Mutating an antibody Fv against a peptidyl-prolyl cis-trans isomerase

The target is a peptidyl-prolyl cis-trans isomerase, with this sequence: MSVQLPTATGSFGDKPEISFPTPNAPEGLQVEVLEQGTGDTVEVGQTIVVNYLGQSWGGGVFDNSWDRGQTISFPIGVGMVIGGWDEGLPGKQIGSRVLLSIPPELGYGPRGVPQAGIGPNATLVFVVDIVGVE

The starting heavy and light chains, each numbered sequentially from its first residue: VH: QVQLQQSGGGLVQPGGSMKIFCAASGFKGVFIFSDWVRQSPEKGLEWVAEIVLVITKLETYYAESVKGRFTITRDDSKSRMSLQMNSLRAEDTGIYYCSGSRDLKEYWGQGTTVTVSS VL: DIQLTQTPLSLPVSLGDQASISCRSSQSLVDDNGNNNLHWYLQKPGQSPKLLIYKASTRYSGVPDRFSGSGSGTDFTLKISSVEAEDLGVYFCSQWSYPMTFGGGTKLEIK

All structures and binding effects described here are computed, and none has been measured.

1. Heavy V54P with light W96Y ranks far worse than the starting design, which remains the baseline. Heavy V54, in CDR-H2, only grazes target Y108, while light W96, in CDR-L3, lies against target R111 and P120 and forms a backbone hydrogen bond to R111. The variant cannot be placed reliably on the target, so its contacts are unknown. Proline may distort the loop, or tyrosine may cover too little surface.

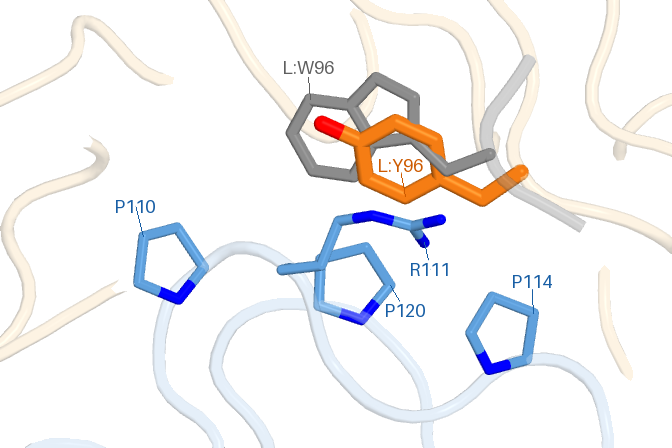
Light W96Y with target P110, R111, P114 and P120, showing the old side chain in gray, the new one in orange and the target in blue. Each close-up shows one of several predicted models, with close polar atoms joined by dashes; the text counts only contacts that most of the models share.

2. Heavy V54I ranks better and becomes the baseline. Isoleucine keeps the slight contact with target Y108 and also brushes V113. It is branched like valine but one carbon larger, so it plausibly preserves the loop while reaching more nonpolar surface.

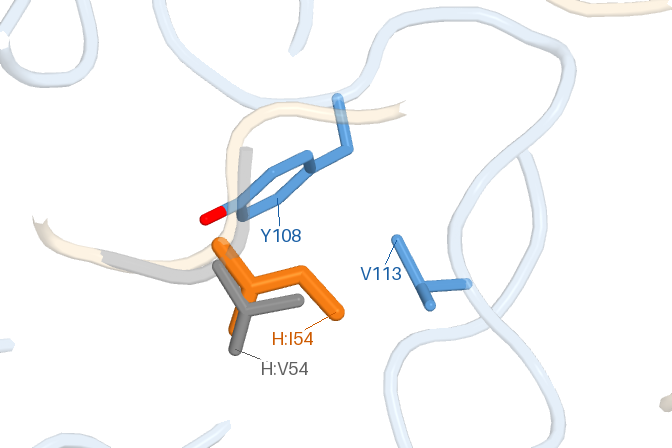
Heavy V54I with target Y108 and V113.

3. Light T58E leaves the ranking about level and is not kept. Neither side chain at this CDR-L2 position makes lasting contact with the target, so the added charge apparently has no partner.

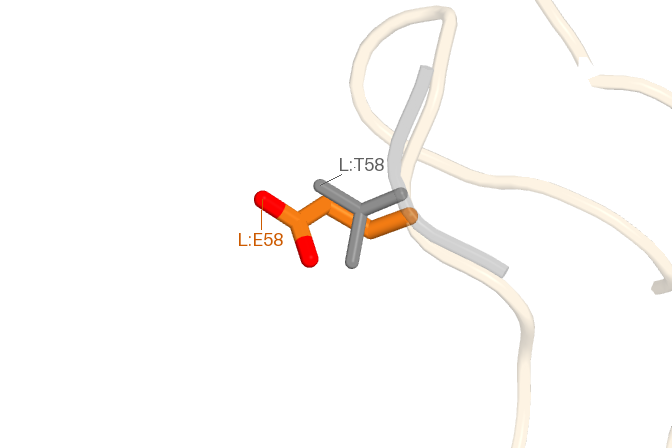
Light T58E, with no target residue near enough to draw.

4. Together, heavy V52L, heavy L53I and light Y54M rank lower than the baseline. Heavy 52 keeps target V113 but loses Y108, and heavy 53 keeps its backbone hydrogen bond to Y108 but loses V81. In the light framework, methionine contacts target P110 and P120 but cannot reproduce tyrosine's hydrogen bond to N121. Any of these losses could contribute.

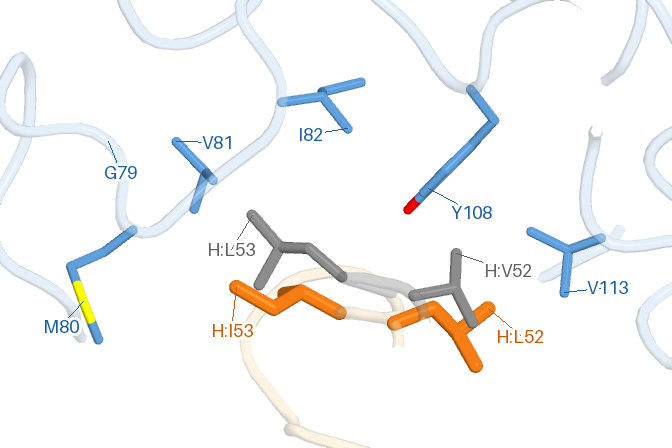
Heavy L53I and V52L with target G79, M80, V81, I82, Y108 and V113.

5. The variant carrying heavy T56V and light N37S ranks worse and is discarded. Valine replaces threonine's hydroxyl with a methyl and extends its contacts from target F74 to I72 and V81. In CDR-L1, serine loses a faint contact with target P114. These changes do not readily explain the decline.

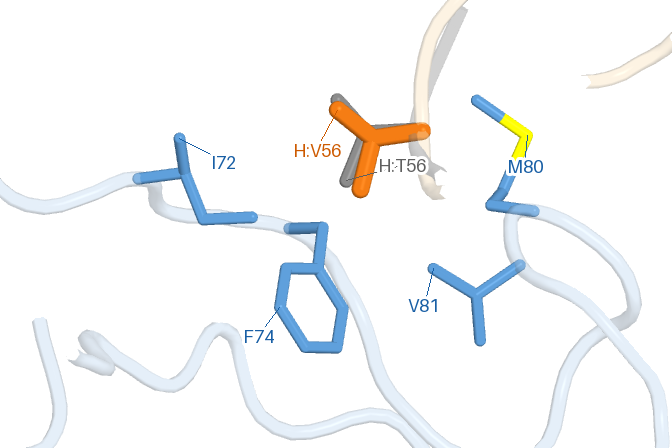
Heavy T56V with target I72, F74, M80 and V81.

6. Combining heavy I55L, light Y54A and light S97T gives a variant that ranks far lower. Like isoleucine, heavy L55 nestles against target Y52, W85 and F126 and keeps the backbone hydrogen bond to Y108. Light T97 presses more firmly on target P114, but light A54 loses both P120 and N121. Removing the tyrosine is a plausible cost, though leucine's different shape may also matter.

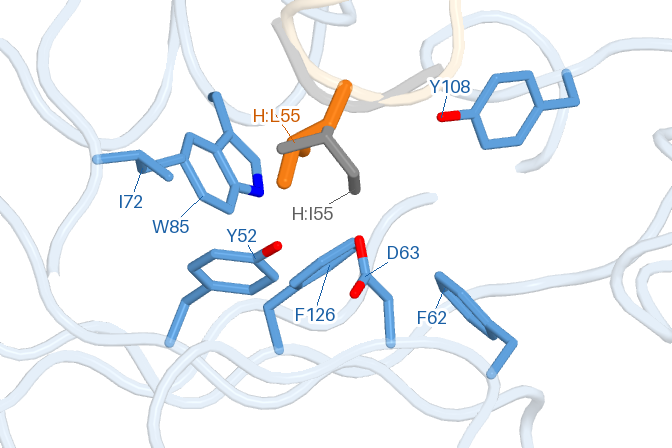
Heavy I55L with target Y52, F62, D63, I72, W85, Y108 and F126.

7. With heavy D35E, I54D and L104T, the design ranks far worse. Heavy E35 retains the salt bridge to target R111, and heavy T104, in CDR-H3, still meets target P104 and E105. Heavy D54, however, brings a negative charge close to target D63, where repulsion is likely. Heavy E50 also loses its salt bridge to R111, and light W96 its hydrogen bond to that residue, suggesting a wider disturbance.

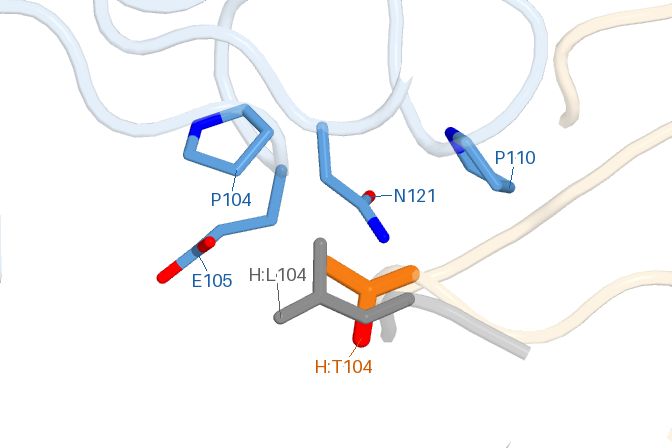
Heavy L104T with target P104, E105, P110 and N121.

8. Heavy V30P plus D103E ranks about the same, and the baseline stands. Heavy 30, in CDR-H1, stays clear of the target, while the longer glutamate at heavy 103 just reaches target E105. Neither seems to contribute much in this pose.

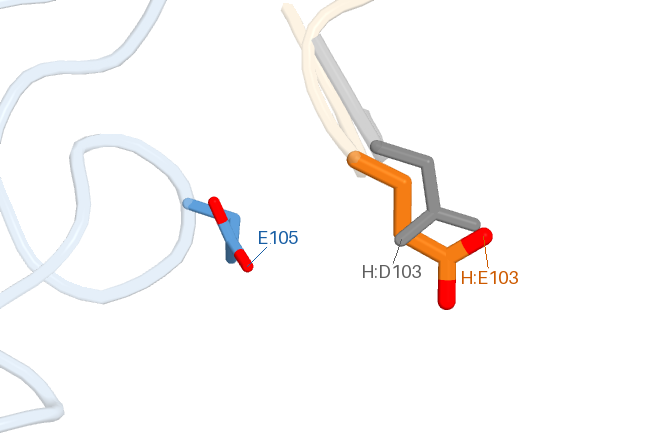
Heavy D103E with target E105.

9. Light N33D makes little difference to the ranking and is dropped. Asparagine in this CDR-L1 position hydrogen-bonds to the backbone of target G60 and G117. Aspartate, which lacks the amide donor, merely skims them along with S56 and G59. Those bonds therefore appear dispensable.

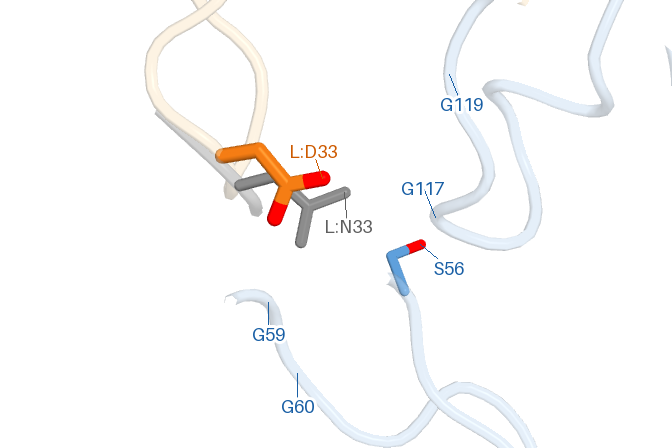
Light N33D with target S56, G59, G60, G117 and G119.

10. Heavy L53G and L104Y together rank far lower than the baseline. Glycine gives up both the contact with target V81 and the backbone hydrogen bond to Y108, while tyrosine keeps target E105 but loses P104. Heavy V52 also leaves Y108, although heavy I54 gains contacts. Glycine's flexibility may loosen CDR-H2, but the bulkier tyrosine could share the cost.

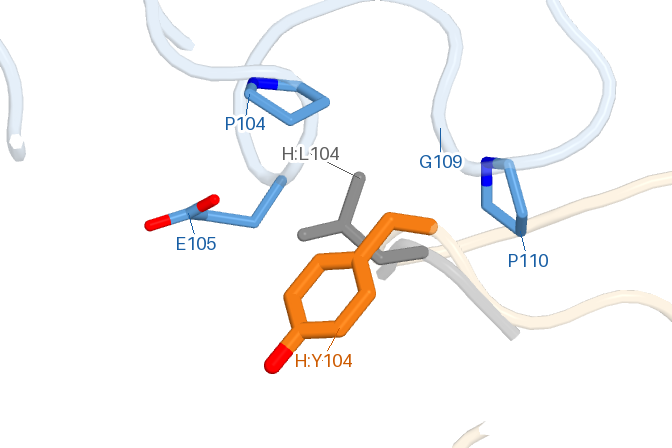
Heavy L104Y with target P104, E105, G109 and P110, the old binder overlaid on the new pose.

11. Heavy L53I paired with T56Y ranks higher, and both mutations enter the baseline. Heavy I53 adds target M80 to V81 and keeps the bond to Y108. The tyrosine trades target F74 for Y52 and I72. Nearby, heavy I54 settles against target V113 and A116 and heavy I55 gains F62, though heavy V52 loses V113. Broader nonpolar contact may explain the gain. L53I also appears in the lower-ranking variant 4, so its own contribution is uncertain.

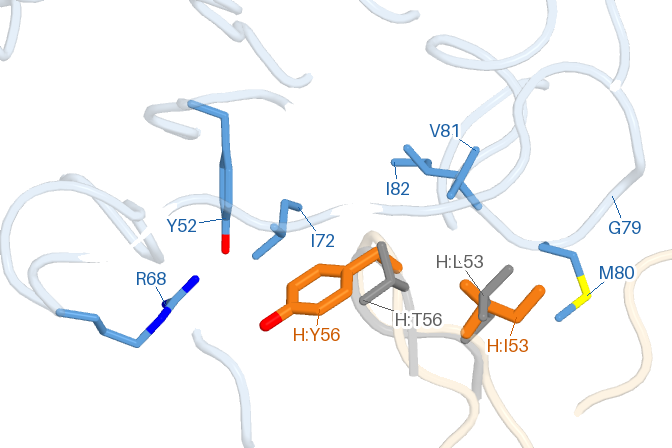
Heavy L53I and T56Y with target Y52, R68, I72, G79, M80, V81 and I82.

12. A variant with heavy V30A, Y56T and S101D ranks better still and takes over as the baseline. The Fv now sits differently on the target. Heavy A30 forms a main-chain hydrogen bond with target G79, the restored T56 returns to F74, and heavy D101 gives up serine's contact with P110. Heavy I32 gains target I82 and Y108, and heavy F33 also meets Y108. In exchange, heavy I53 loses M80 and V81, and heavy E50 its hydrogen bond to Q115. The benefit plausibly comes from engaging CDR-H1, but no single mutation can be credited.

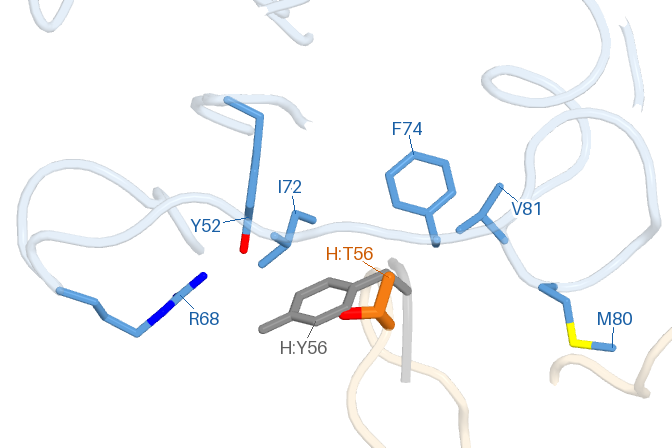
Heavy Y56T with target Y52, R68, I72, F74, M80 and V81.

13. Heavy I54P, heavy D103N and light Y98F rank worse as a group and are set aside. Proline loses target V113 and only grazes Y108, and neighboring heavy I55 loses its backbone hydrogen bond to Y108. Heavy N103 remains marginal, and light F98 keeps target Q115. As in variant 1, proline may constrain CDR-H2 unfavorably, though it is never tested alone.

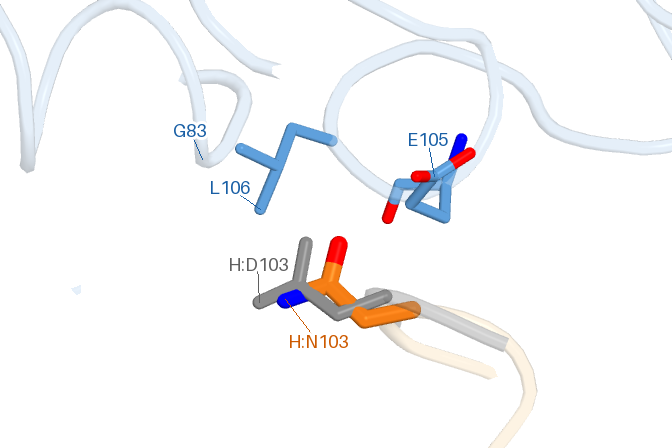
Heavy D103N with target G83, E105 and L106.

14. Introducing heavy I55Y and D103V makes the design rank far worse. Tyrosine retains target Y52 and the bond to Y108 but exchanges W85 and F126 for F62 and D63, suggesting that it is too large or polar for the aromatic pocket. Heavy V103 rests against target E105. Heavy D101 gains a salt bridge to target R111, but heavy K57 approaches the similarly charged R68, and heavy F33, V52 and Y61 lose contacts.

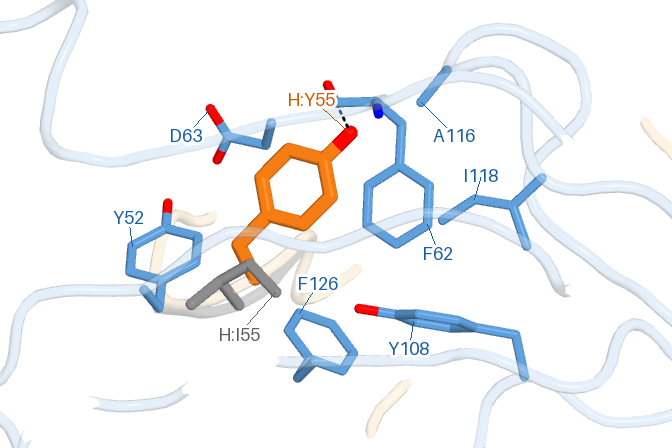
Heavy I55Y with target Y52, F62, D63, Y108, A116, I118 and F126.

15. On its own, heavy E50N ranks far lower. Glutamate forms a salt bridge with target R111, which the shorter, neutral asparagine scarcely reaches. Heavy I32 and F33 also lose target Y108, and I32 loses I82. The charge pair thus appears to help hold the surrounding interface in place.

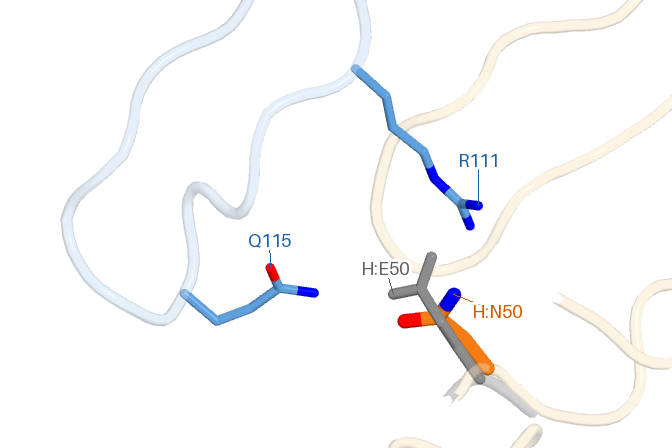
Heavy E50N with target R111 and Q115.

16. Heavy F33Y, D103T and L104T rank level with the baseline, which is retained. Heavy Y33 hydrogen-bonds to the backbone of target Y108 and G112 but loses V113. Heavy T103 bonds to the backbone of target E105 and contacts Y108 and G109, whereas heavy T104 loses leucine's contacts with E105 and P110. Gains and losses may cancel.

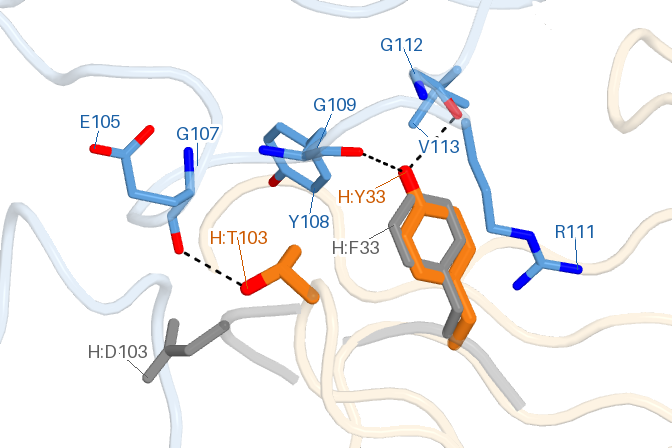
Heavy F33Y and D103T with target E105, G107, Y108, G109, R111, G112 and V113.

17. Heavy F33Y alone ranks about the same and is not adopted. Tyrosine again bonds to the backbone of target Y108 and G112, staying against Y108 and R111 while losing V113. Light N37 gains a hydrogen bond to target N121, and light N33 loses one to P120. Burying a hydroxyl costs it its bonds to water, which may offset the new ones.

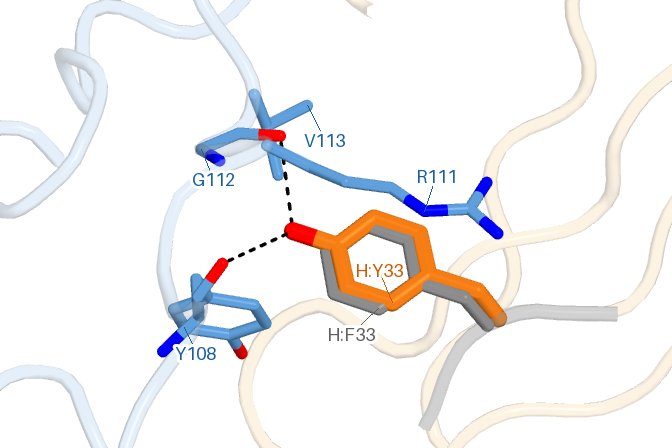
Heavy F33Y with target Y108, R111, G112 and V113.

The best design is variant 12, which carries heavy V30A, L53I, V54I and S101D. It ranks far better than the start, and its interface is predicted with confidence. Its sequence is: VH: QVQLQQSGGGLVQPGGSMKIFCAASGFKGAFIFSDWVRQSPEKGLEWVAEIVIIITKLETYYAESVKGRFTITRDDSKSRMSLQMNSLRAEDTGIYYCSGDRDLKEYWGQGTTVTVSS VL: DIQLTQTPLSLPVSLGDQASISCRSSQSLVDDNGNNNLHWYLQKPGQSPKLLIYKASTRYSGVPDRFSGSGSGTDFTLKISSVEAEDLGVYFCSQWSYPMTFGGGTKLEIK

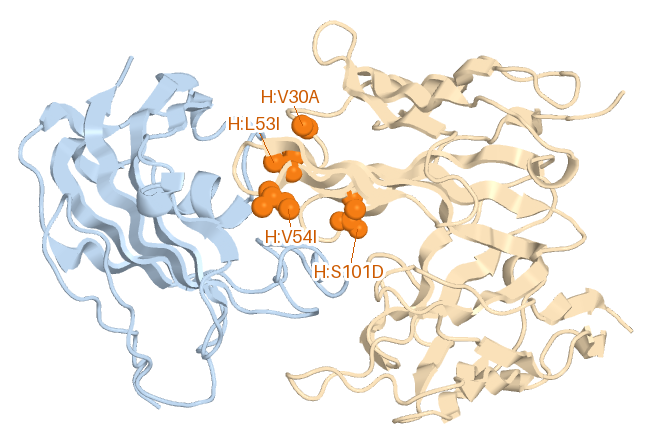
The whole final complex, with the target in pale blue, the binder in pale orange and side chains that differ from the start as orange spheres.

The predictions favor a binder that surrounds target R111 with acidic side chains at heavy 35 and 50, with the clearest evidence for E50, and flanks it with aromatic rings at heavy 33 and light 96. Phenylalanine and tyrosine serve about equally at heavy 33. They also favor branched nonpolar residues across heavy 52 to 55: V52 and I54 cover target V113, the backbones of I53 and I55 bond to Y108, and I55 occupies the pocket formed by Y52, W85 and F126. Around this core, the best model has heavy A30 at target G79, heavy I32 against I82 and Y108, heavy R102 paired with D86, and light Y54 against P110.

The predictions argue against neutralizing heavy 50. Less firmly, because the mutations come in groups, they disfavor glycine at heavy 53, proline or an acid at heavy 54, tyrosine or leucine at heavy 55, and replacing light Y54. Extra hydrogen bonds or charges at the margins bring no clear predicted gain.